The target is a winged helix DNA-binding protein from a Nitrososphaerota archaeon.

Target sequence: MSKQKYRSEIGIVLDILNLLESGGQDGVIISAISRTANESYNSVNQRCQKLVKGGLITHERNSKNCRYAITEKGIKFAAVLRQFADTVKLLDIRY

Starting nanobody, numbered sequentially along the chain: QVQLVESGGGLVQAGGTLKLSCAASGSISDLDAMAWYRQAPGKQRELVASIYQEFGESYADSVKGRFTISKDNAENTLYLRMNSLKPEDTAVYYCKARKIVDRSSEHYWGQGTQVTVSS

Co-folded model of the target and the binder:
């Protein structure tokens, strides 16, 4: 992956999880997630489905719009990713 | 089905303390998160504090340092300890629980308990 223009996939996931953490237990609609991830609806939808399969986020049962909320596992994972990102930045390591 | 019953509301003078309880019953094995919301007359319902099963408390800025959320997992009871109460805290306080079933979330609400803080 080119390091000049691309966010890493881990970076994109962290941006999504941070947004969902701010949305609390009520969650965030996919259009807001798409804006934060700076990705198309289809790309974001695929990414969120992976996160659902991993138990990091949950989709809202009342499914008029795709709304996702972070789980406890997702919060723990986001904390790990933030710690990783901070350490990488401190060491000036590109990923 | 999940039933939530709040208690502990009442009338208190500014600077006072109250402790709210929310007893959860029914099909509660899959509850992963709980929260307190409040709604003042003429205002939208707002999040006050939230807590996950084993980890993670969060508070609205307006209550940080004054309110403490906690949960007794053995008794399936959520608490909100409210210190240094202000007239602005006057509202109906609602307990909310989230249940995750088959990777989908469902939300349940209690009936609410009134908290009135006199100046």
């Amino acid at each position: 992956m080119s390091k000049q223009k691309y966010r890493s996939e881990i970076g994109i996931v962290l941006d999504i999880l941070n947004l969902l953490e701010s949305g609390g237990q009520d969650g965030v609609i996919i259009s807001a997630i798409s804006r934060t991830a700076n990705e198309s609806y289809n790309s974001v939808n695929q990414r969120c489905q992976k996160l659902v399969k991993g138990g990091l986020i949950t989709h809202e049962r009342n499914s008029k719009n795709c709304r996702y909320a972070i789980t406890e596992k997702g919060i723990k994972f986001a904390a790990v990713l933030r710690q990783f990102a901070d350490t990488v930045k401190l060491l000036d390591i590109r990923y | 089905q999940v039933q939530l019953v709040e208690s502990g509301g009442g009338l208190v003078q500014a600077g006072g303390t109250l402790k709210l309880s929310c007893a959860a019953s029914g099909s509660i094995s899959d509850l992963d998160a709980m929260a307190w919301y409040r709604q003042a007359p003429g205002k939208q319902r707002e999040l006050v504090a939230s807590i996950y099963q084993e980890f993670g408390e969060s508070y609205a800025d307006s209550v940080k340092g004054r309110f403490t959320i906690s949960k007794d997992n053995a008794e399936n009871t959520l608490y909100l300890r409210m210190n240094s109460l202000k007239p602005e805290d006057t509202a109906v306080y609602y307990c909310k629980a989230r249940k995750i079933v088959d990777r989908s979330s469902e939300h349940y609400w209690g009936q609410g308990t009134q908290v009135t803080v006199s100046s």

All structures and binding effects described here are predicted by computer, and none has been measured.

Problem: What does F55M/K96P/S105R do to the starting binder?

Solution: Predicted affinity decreases sharply, and the starting design stays. Binder Lys96 had a salt bridge to target Asp26, while Ser105 hydrogen-bonded to the target's Thr58–Arg61 stretch. Proline cannot form that bridge, and arginine may crowd the stretch, but without a reliable pose these are inferences.

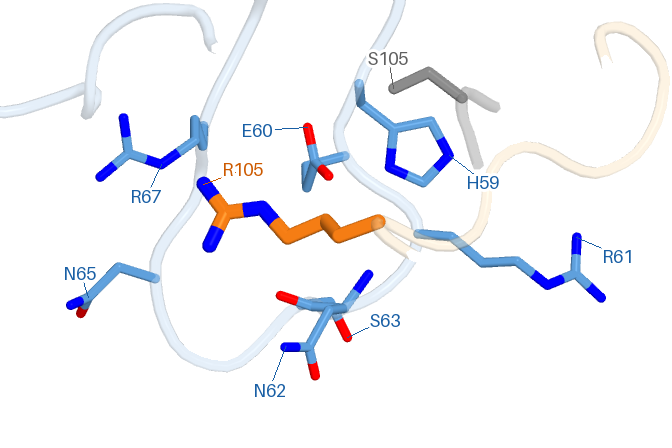
S105R overlaid on the earlier pose near target His59, Glu60 and Arg61, with the old side chain gray, the new one orange and target residues blue. These views use one predicted model apiece and draw its polar contacts as dashes; the text counts only contacts that most of the models share.

Problem: How does D32P/Y52F/E106G compare with the start?

Solution: It is far inferior by the score and is discarded. The binder loses the Tyr52 hydroxyl and the Glu106 charge that paired with target Arg61, while proline constrains CDR1. No dependable pose shows which change matters.

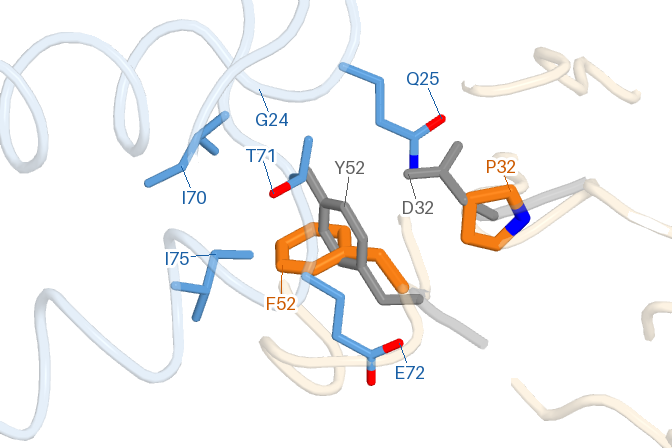
Y52F and D32P overlaid on the earlier pose near target Gln25, Glu72 and Ile75.

Problem: What happens with D32E/F55V/R103G?

Solution: The step is predicted to be helpful and becomes the best design so far. Binder Glu32, longer than aspartate, now rests on target Thr71 and hydrogen-bonds to the Glu72 backbone. Val55 preserves phenylalanine's contacts with target Glu72, Ile75 and Lys76. Gly103 gives up packing on target Val52 and Lys53 but keeps its backbone bond to His59. Its flexibility may let CDR3 resettle, as binder Arg98, Ile100 and Ser104 gain contacts while Ser105 loses some.

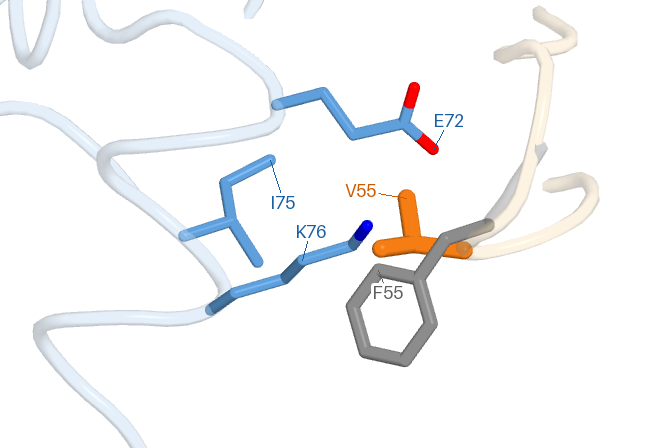
F55V beside target Glu72, Ile75 and Lys76.

Problem: With those mutations kept, what does S50N/V55L/S105P do?

Solution: Predicted affinity falls steeply, so the step is dropped. Binder Asn50 gains a hydrogen bond to target Gln25, and Leu55 matches valine's contacts. Pro105, however, lacks serine's bonds to target Thr58 and Glu60. Binder Ile100 and Gly103 also lose contacts, suggesting that proline distorts CDR3.

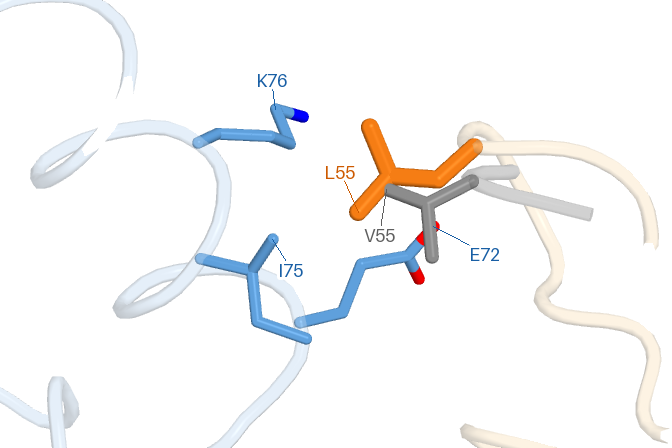
V55L beside target Glu72, Ile75 and Lys76.

Problem: How does Q53E/E54Y/G103R fare?

Solution: It is inferior by the score to the best design so far. Binder Glu53 gains a backbone bond to target Glu72, and Arg103 again meets target Val52 and Lys53. Tyr54, though, forfeits glutamate's salt bridge to target Lys76, which may outweigh those gains.

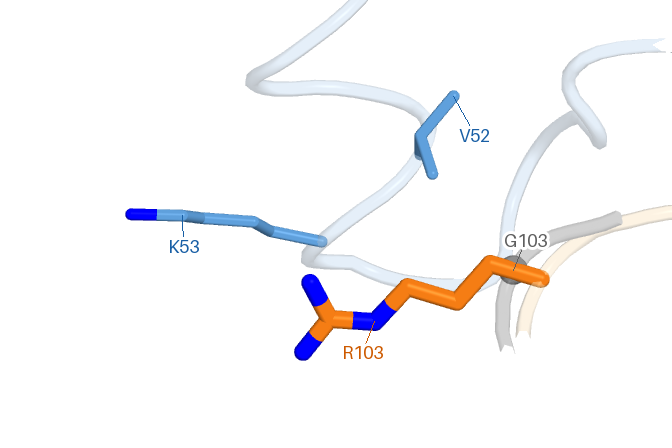
G103R beside target Val52 and Lys53.

Problem: What is the effect of E32H/A33Q/Y52H?

Solution: The set is predicted to be harmful and is not kept. Binder His32 and Gln33 preserve their predecessors' contacts. His52, smaller and more polar than tyrosine, no longer packs against target Ile75, a plausible hydrophobic loss.

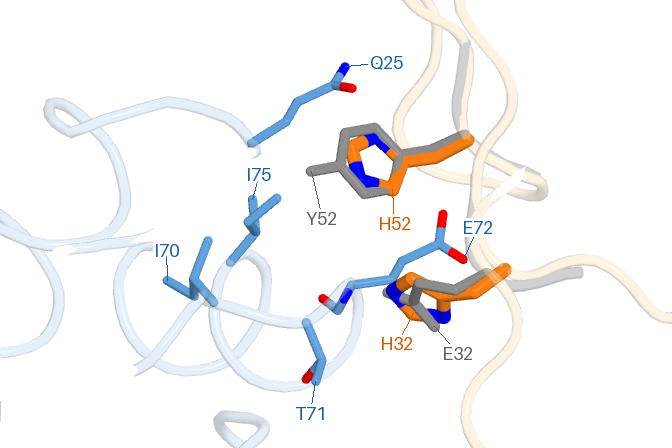
Y52H and E32H near target Thr71, Glu72 and Ile75.

Problem: What comes of the conservative mutations R98K/S104N/S105T?

Solution: Predicted affinity decreases, and they are set aside. Binder Lys98 forms a salt bridge with target Glu60 but loses arginine's hydrogen bonds to Thr58 and the Ile70 backbone. Thr105 keeps serine's bonds, whereas binder positions 103 and 104 both release the target's His59 backbone. Similar side chains need not preserve a hydrogen-bond network.

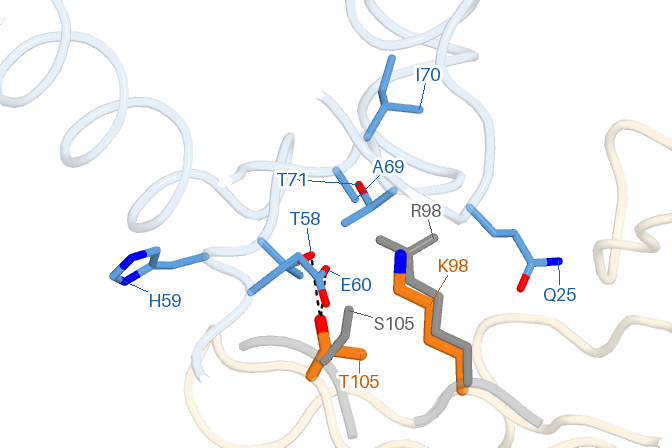
R98K and S105T near target Thr58, Glu60 and Ile70.

Problem: Where does S50A/I100V/G103Y stand?

Solution: By the score, it is inferior to the best design so far. Binder position 50 still only grazes target Gln25. The shorter Val100 loses target Thr71, and Tyr103's added packing on target Val52 and Lys53 apparently does not compensate.

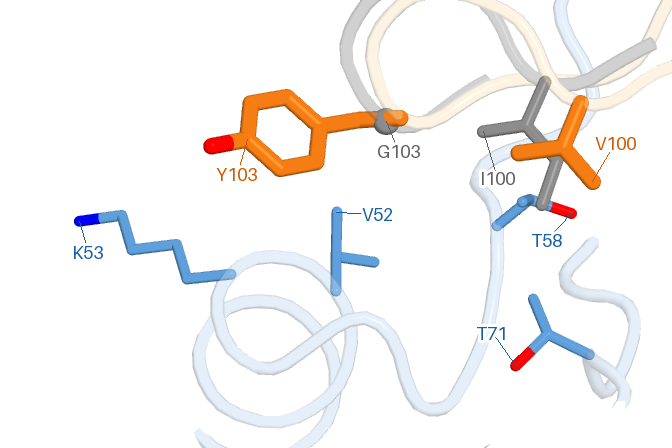
G103Y and I100V near target Val52, Lys53, Thr58 and Thr71.

Problem: What does A33S/Q53N/S58R do?

Solution: Predicted affinity increases, making this the best design so far. Binder Ser33 adds a hydroxyl that bonds to target Gln25, where alanine only packed. Asn53 gains a backbone bond to target Glu72. Binder Arg58 reaches target Glu21 for a salt bridge, whereas serine had no lasting partner. Any of these polar links could contribute.

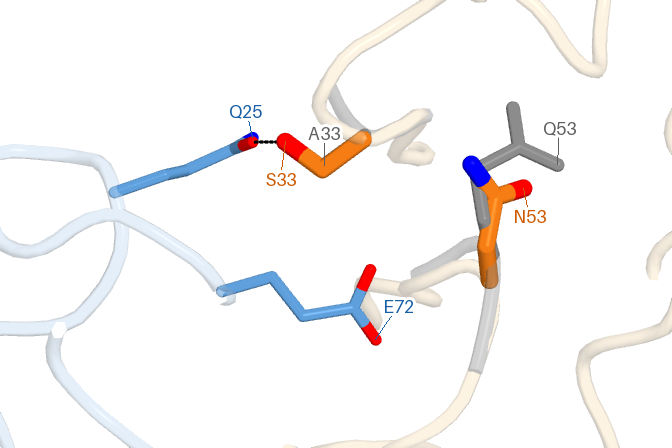
A33S and Q53N beside target Gln25 and Glu72.

Problem: On this new base, how does Y52F/R98K/D102G perform?

Solution: It is predicted to be harmful and is dropped. Binder Phe52 packs as tyrosine did, and Asp102 had little contact to lose. Suspicion falls on Lys98, which keeps the bridge to target Glu60 but again lacks the bonds to Thr58 and Ile70. Arginine's branched tip can serve more partners at once.

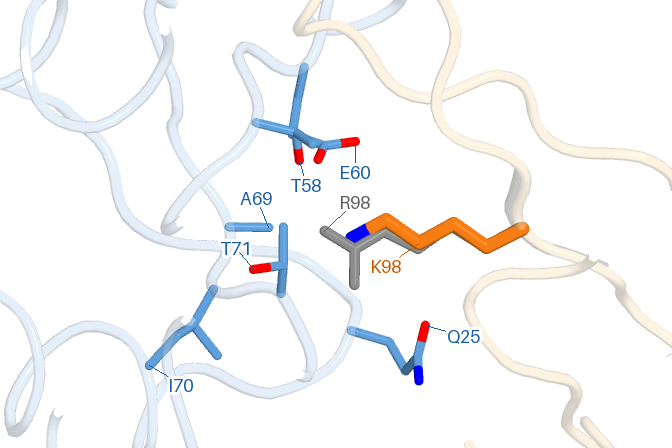
R98K near target Thr58, Glu60 and Ile70.

Problem: What follows from R98D/I100H/S104E?

Solution: Predicted affinity drops greatly, so nothing carries forward. No convincing pose emerges. Binder Asp98 would put negative charge where arginine paired with target Glu60, a likely repulsion. The other mutations replace Ile100, which packed on target Thr58 and Thr71, and Ser104, which bonded to His59 and Arg61.

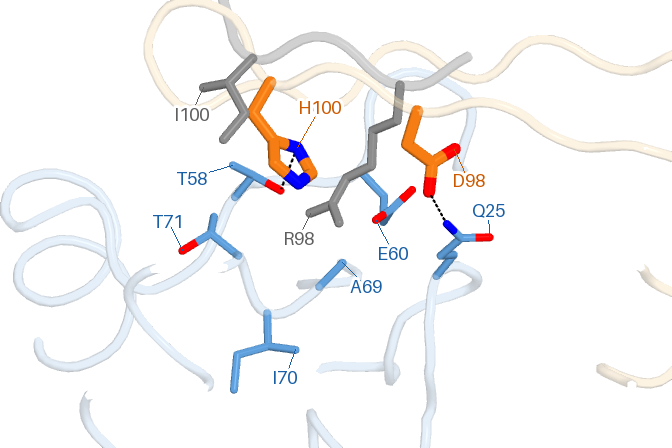
I100H and R98D near target Thr58, Glu60 and Thr71.

Problem: How does Y52K/N53K/S105F compare?

Solution: The score places it far below the best design so far, and its pose is uncertain. Binder Lys52 removes the ring that lay against target Ile75, and Lys53 adds a neighboring positive charge. Phe105 has no hydroxyl for target Thr58 and Glu60 and may be too bulky.

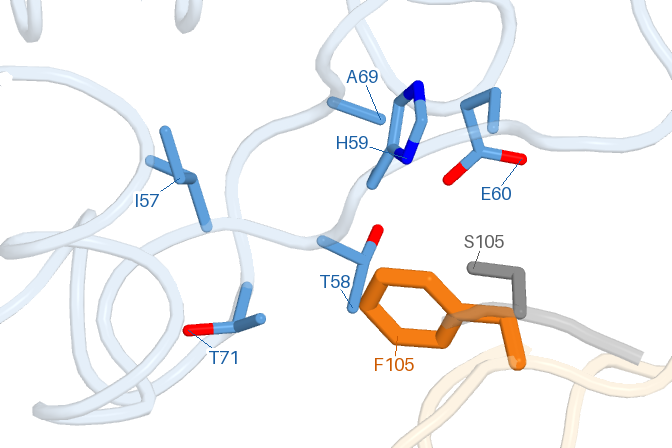
S105F overlaid on the earlier pose near target Thr58, His59 and Glu60.

Problem: What does E32Y/D102E/G103Y bring?

Solution: The step is predicted to be very harmful and is discarded. Binder Tyr32 keeps glutamate's contacts and adds packing on target Glu72, Glu102 remains peripheral, and Tyr103 touches target Val52. Binder Glu54 now lies near the like-charged target Glu72, but the contacts do not explain so large a decline.

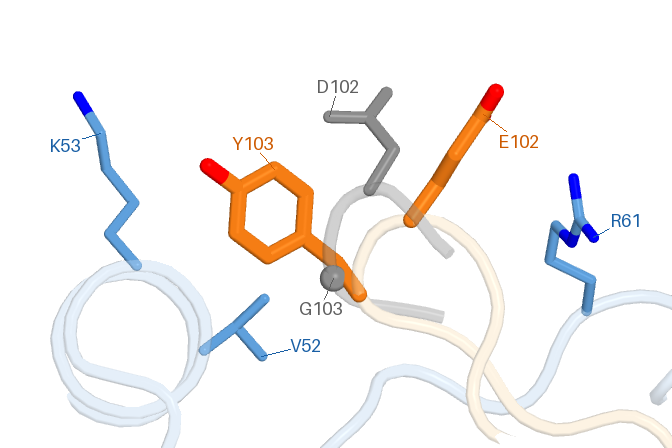
G103Y and D102E near target Val52, Lys53 and Arg61.

Problem: What happens with E54R/I100Q/D102Y?

Solution: Predicted affinity decreases markedly, and the best design so far stands. Binder Arg54 gains a salt bridge to target Glu72 but faces the positive Lys76, glutamate's former partner. Gln100 packs as isoleucine did, and Tyr102 finds no steady partner. Binder Tyr37 also loses its hydrogen bond to target Asp26. The charge reversal may be a poor trade.

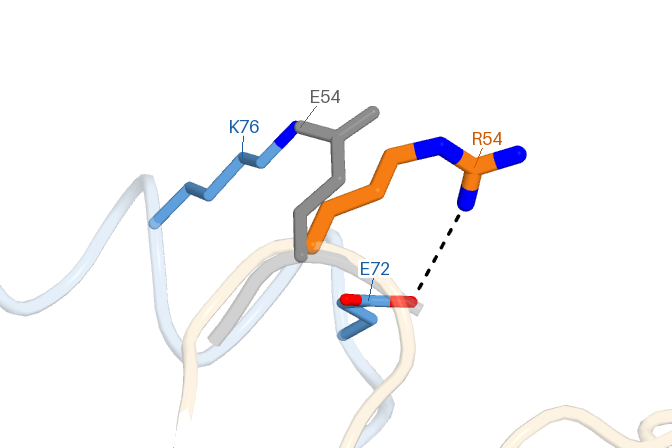
E54R beside target Glu72 and Lys76.

Problem: How does E32L/D102G/S104T fare?

Solution: It is inferior by the score and is not kept. Binder Leu32 packs on target Thr71 and Glu72 but cannot hydrogen-bond through its side chain. Thr104 loses serine's bonds to target His59 and Arg61, while Gly102 gives up only a glancing contact. Packing seems a weak substitute for these bonds.

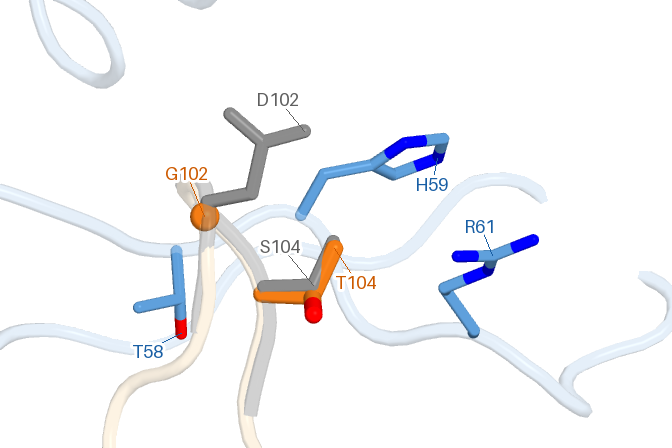
S104T and D102G near target Thr58, His59 and Arg61.

Problem: What is the effect of Y52V/N53D/S105K?

Solution: A large decrease in predicted affinity rules it out. With no trustworthy pose, the reasons are tentative. Binder Val52 may be too short to reach target Ile75, Asp53 brings negative charge near target Glu72, and Lys105 may not fit where serine bonded to target Thr58 and Glu60.

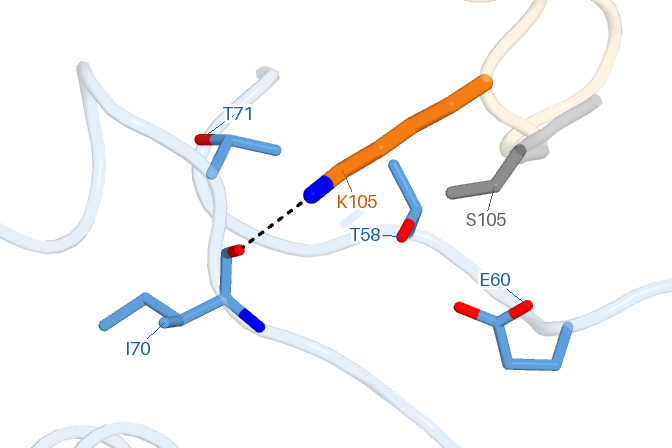
S105K near target Thr58 and Glu60.

Problem: What does V55I/R58G/G103A do?

Solution: This set is predicted to be harmful and is dropped. Binder Ile55 and Ala103 retain the earlier contacts, but Gly58 abandons the salt bridge to target Glu21, and binder Ser104 loses its bond to target Arg61. The missing bridge is a plausible cause, though it is not tested alone.

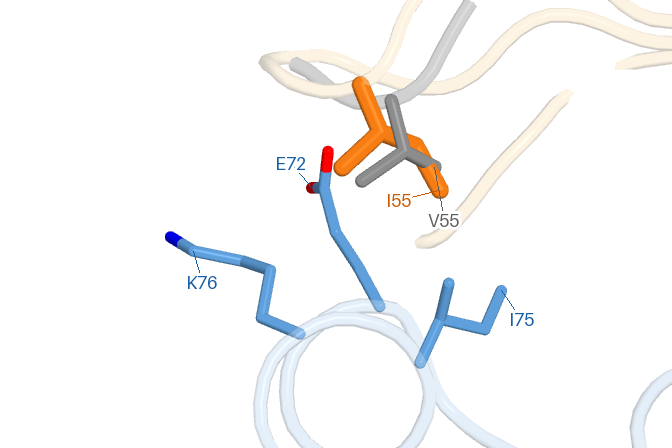
V55I beside target Glu72, Ile75 and Lys76.

The best design overall combines D32E/F55V/R103G with A33S/Q53N/S58R. It is far superior to the start by the score, and its modelled interface is moderately confident.

Final sequence: QVQLVESGGGLVQAGGTLKLSCAASGSISDLESMAWYRQAPGKQRELVASIYNEVGERYADSVKGRFTISKDNAENTLYLRMNSLKPEDTAVYYCKARKIVDGSSEHYWGQGTQVTVSS

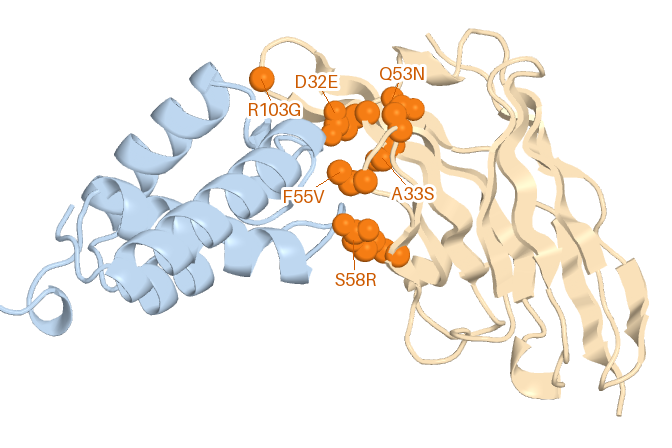
The final complex, with the target pale blue, the binder pale orange and side chains that differ from the start as orange spheres.

Because the mutations come in groups, individual preferences remain inferences. Against the target's Glu72–Lys76 helix, the predictions favor binder Glu32 bonding to the backbone, an aromatic ring at 52 and a hydrophobic residue at 55 against Ile75, and Glu54 opposite Lys76, with binder positions 53–55 making backbone bonds to Glu72. Nearby, they favor hydroxyls at binder 33 and 37 for target Gln25 and Asp26, and arginine at binder 58 for Glu21.

Along target Thr58–Arg61, the predictions favor arginine at binder 98, isoleucine at 100, glycine at 103 and serines at 104 and 105, with His107 also bonding to target Glu60. They disfavor reversing the charge at binder 54 or 98, shrinking the ring at 52, putting proline or bulky residues at 105, and trading hydrogen bonds for extra packing.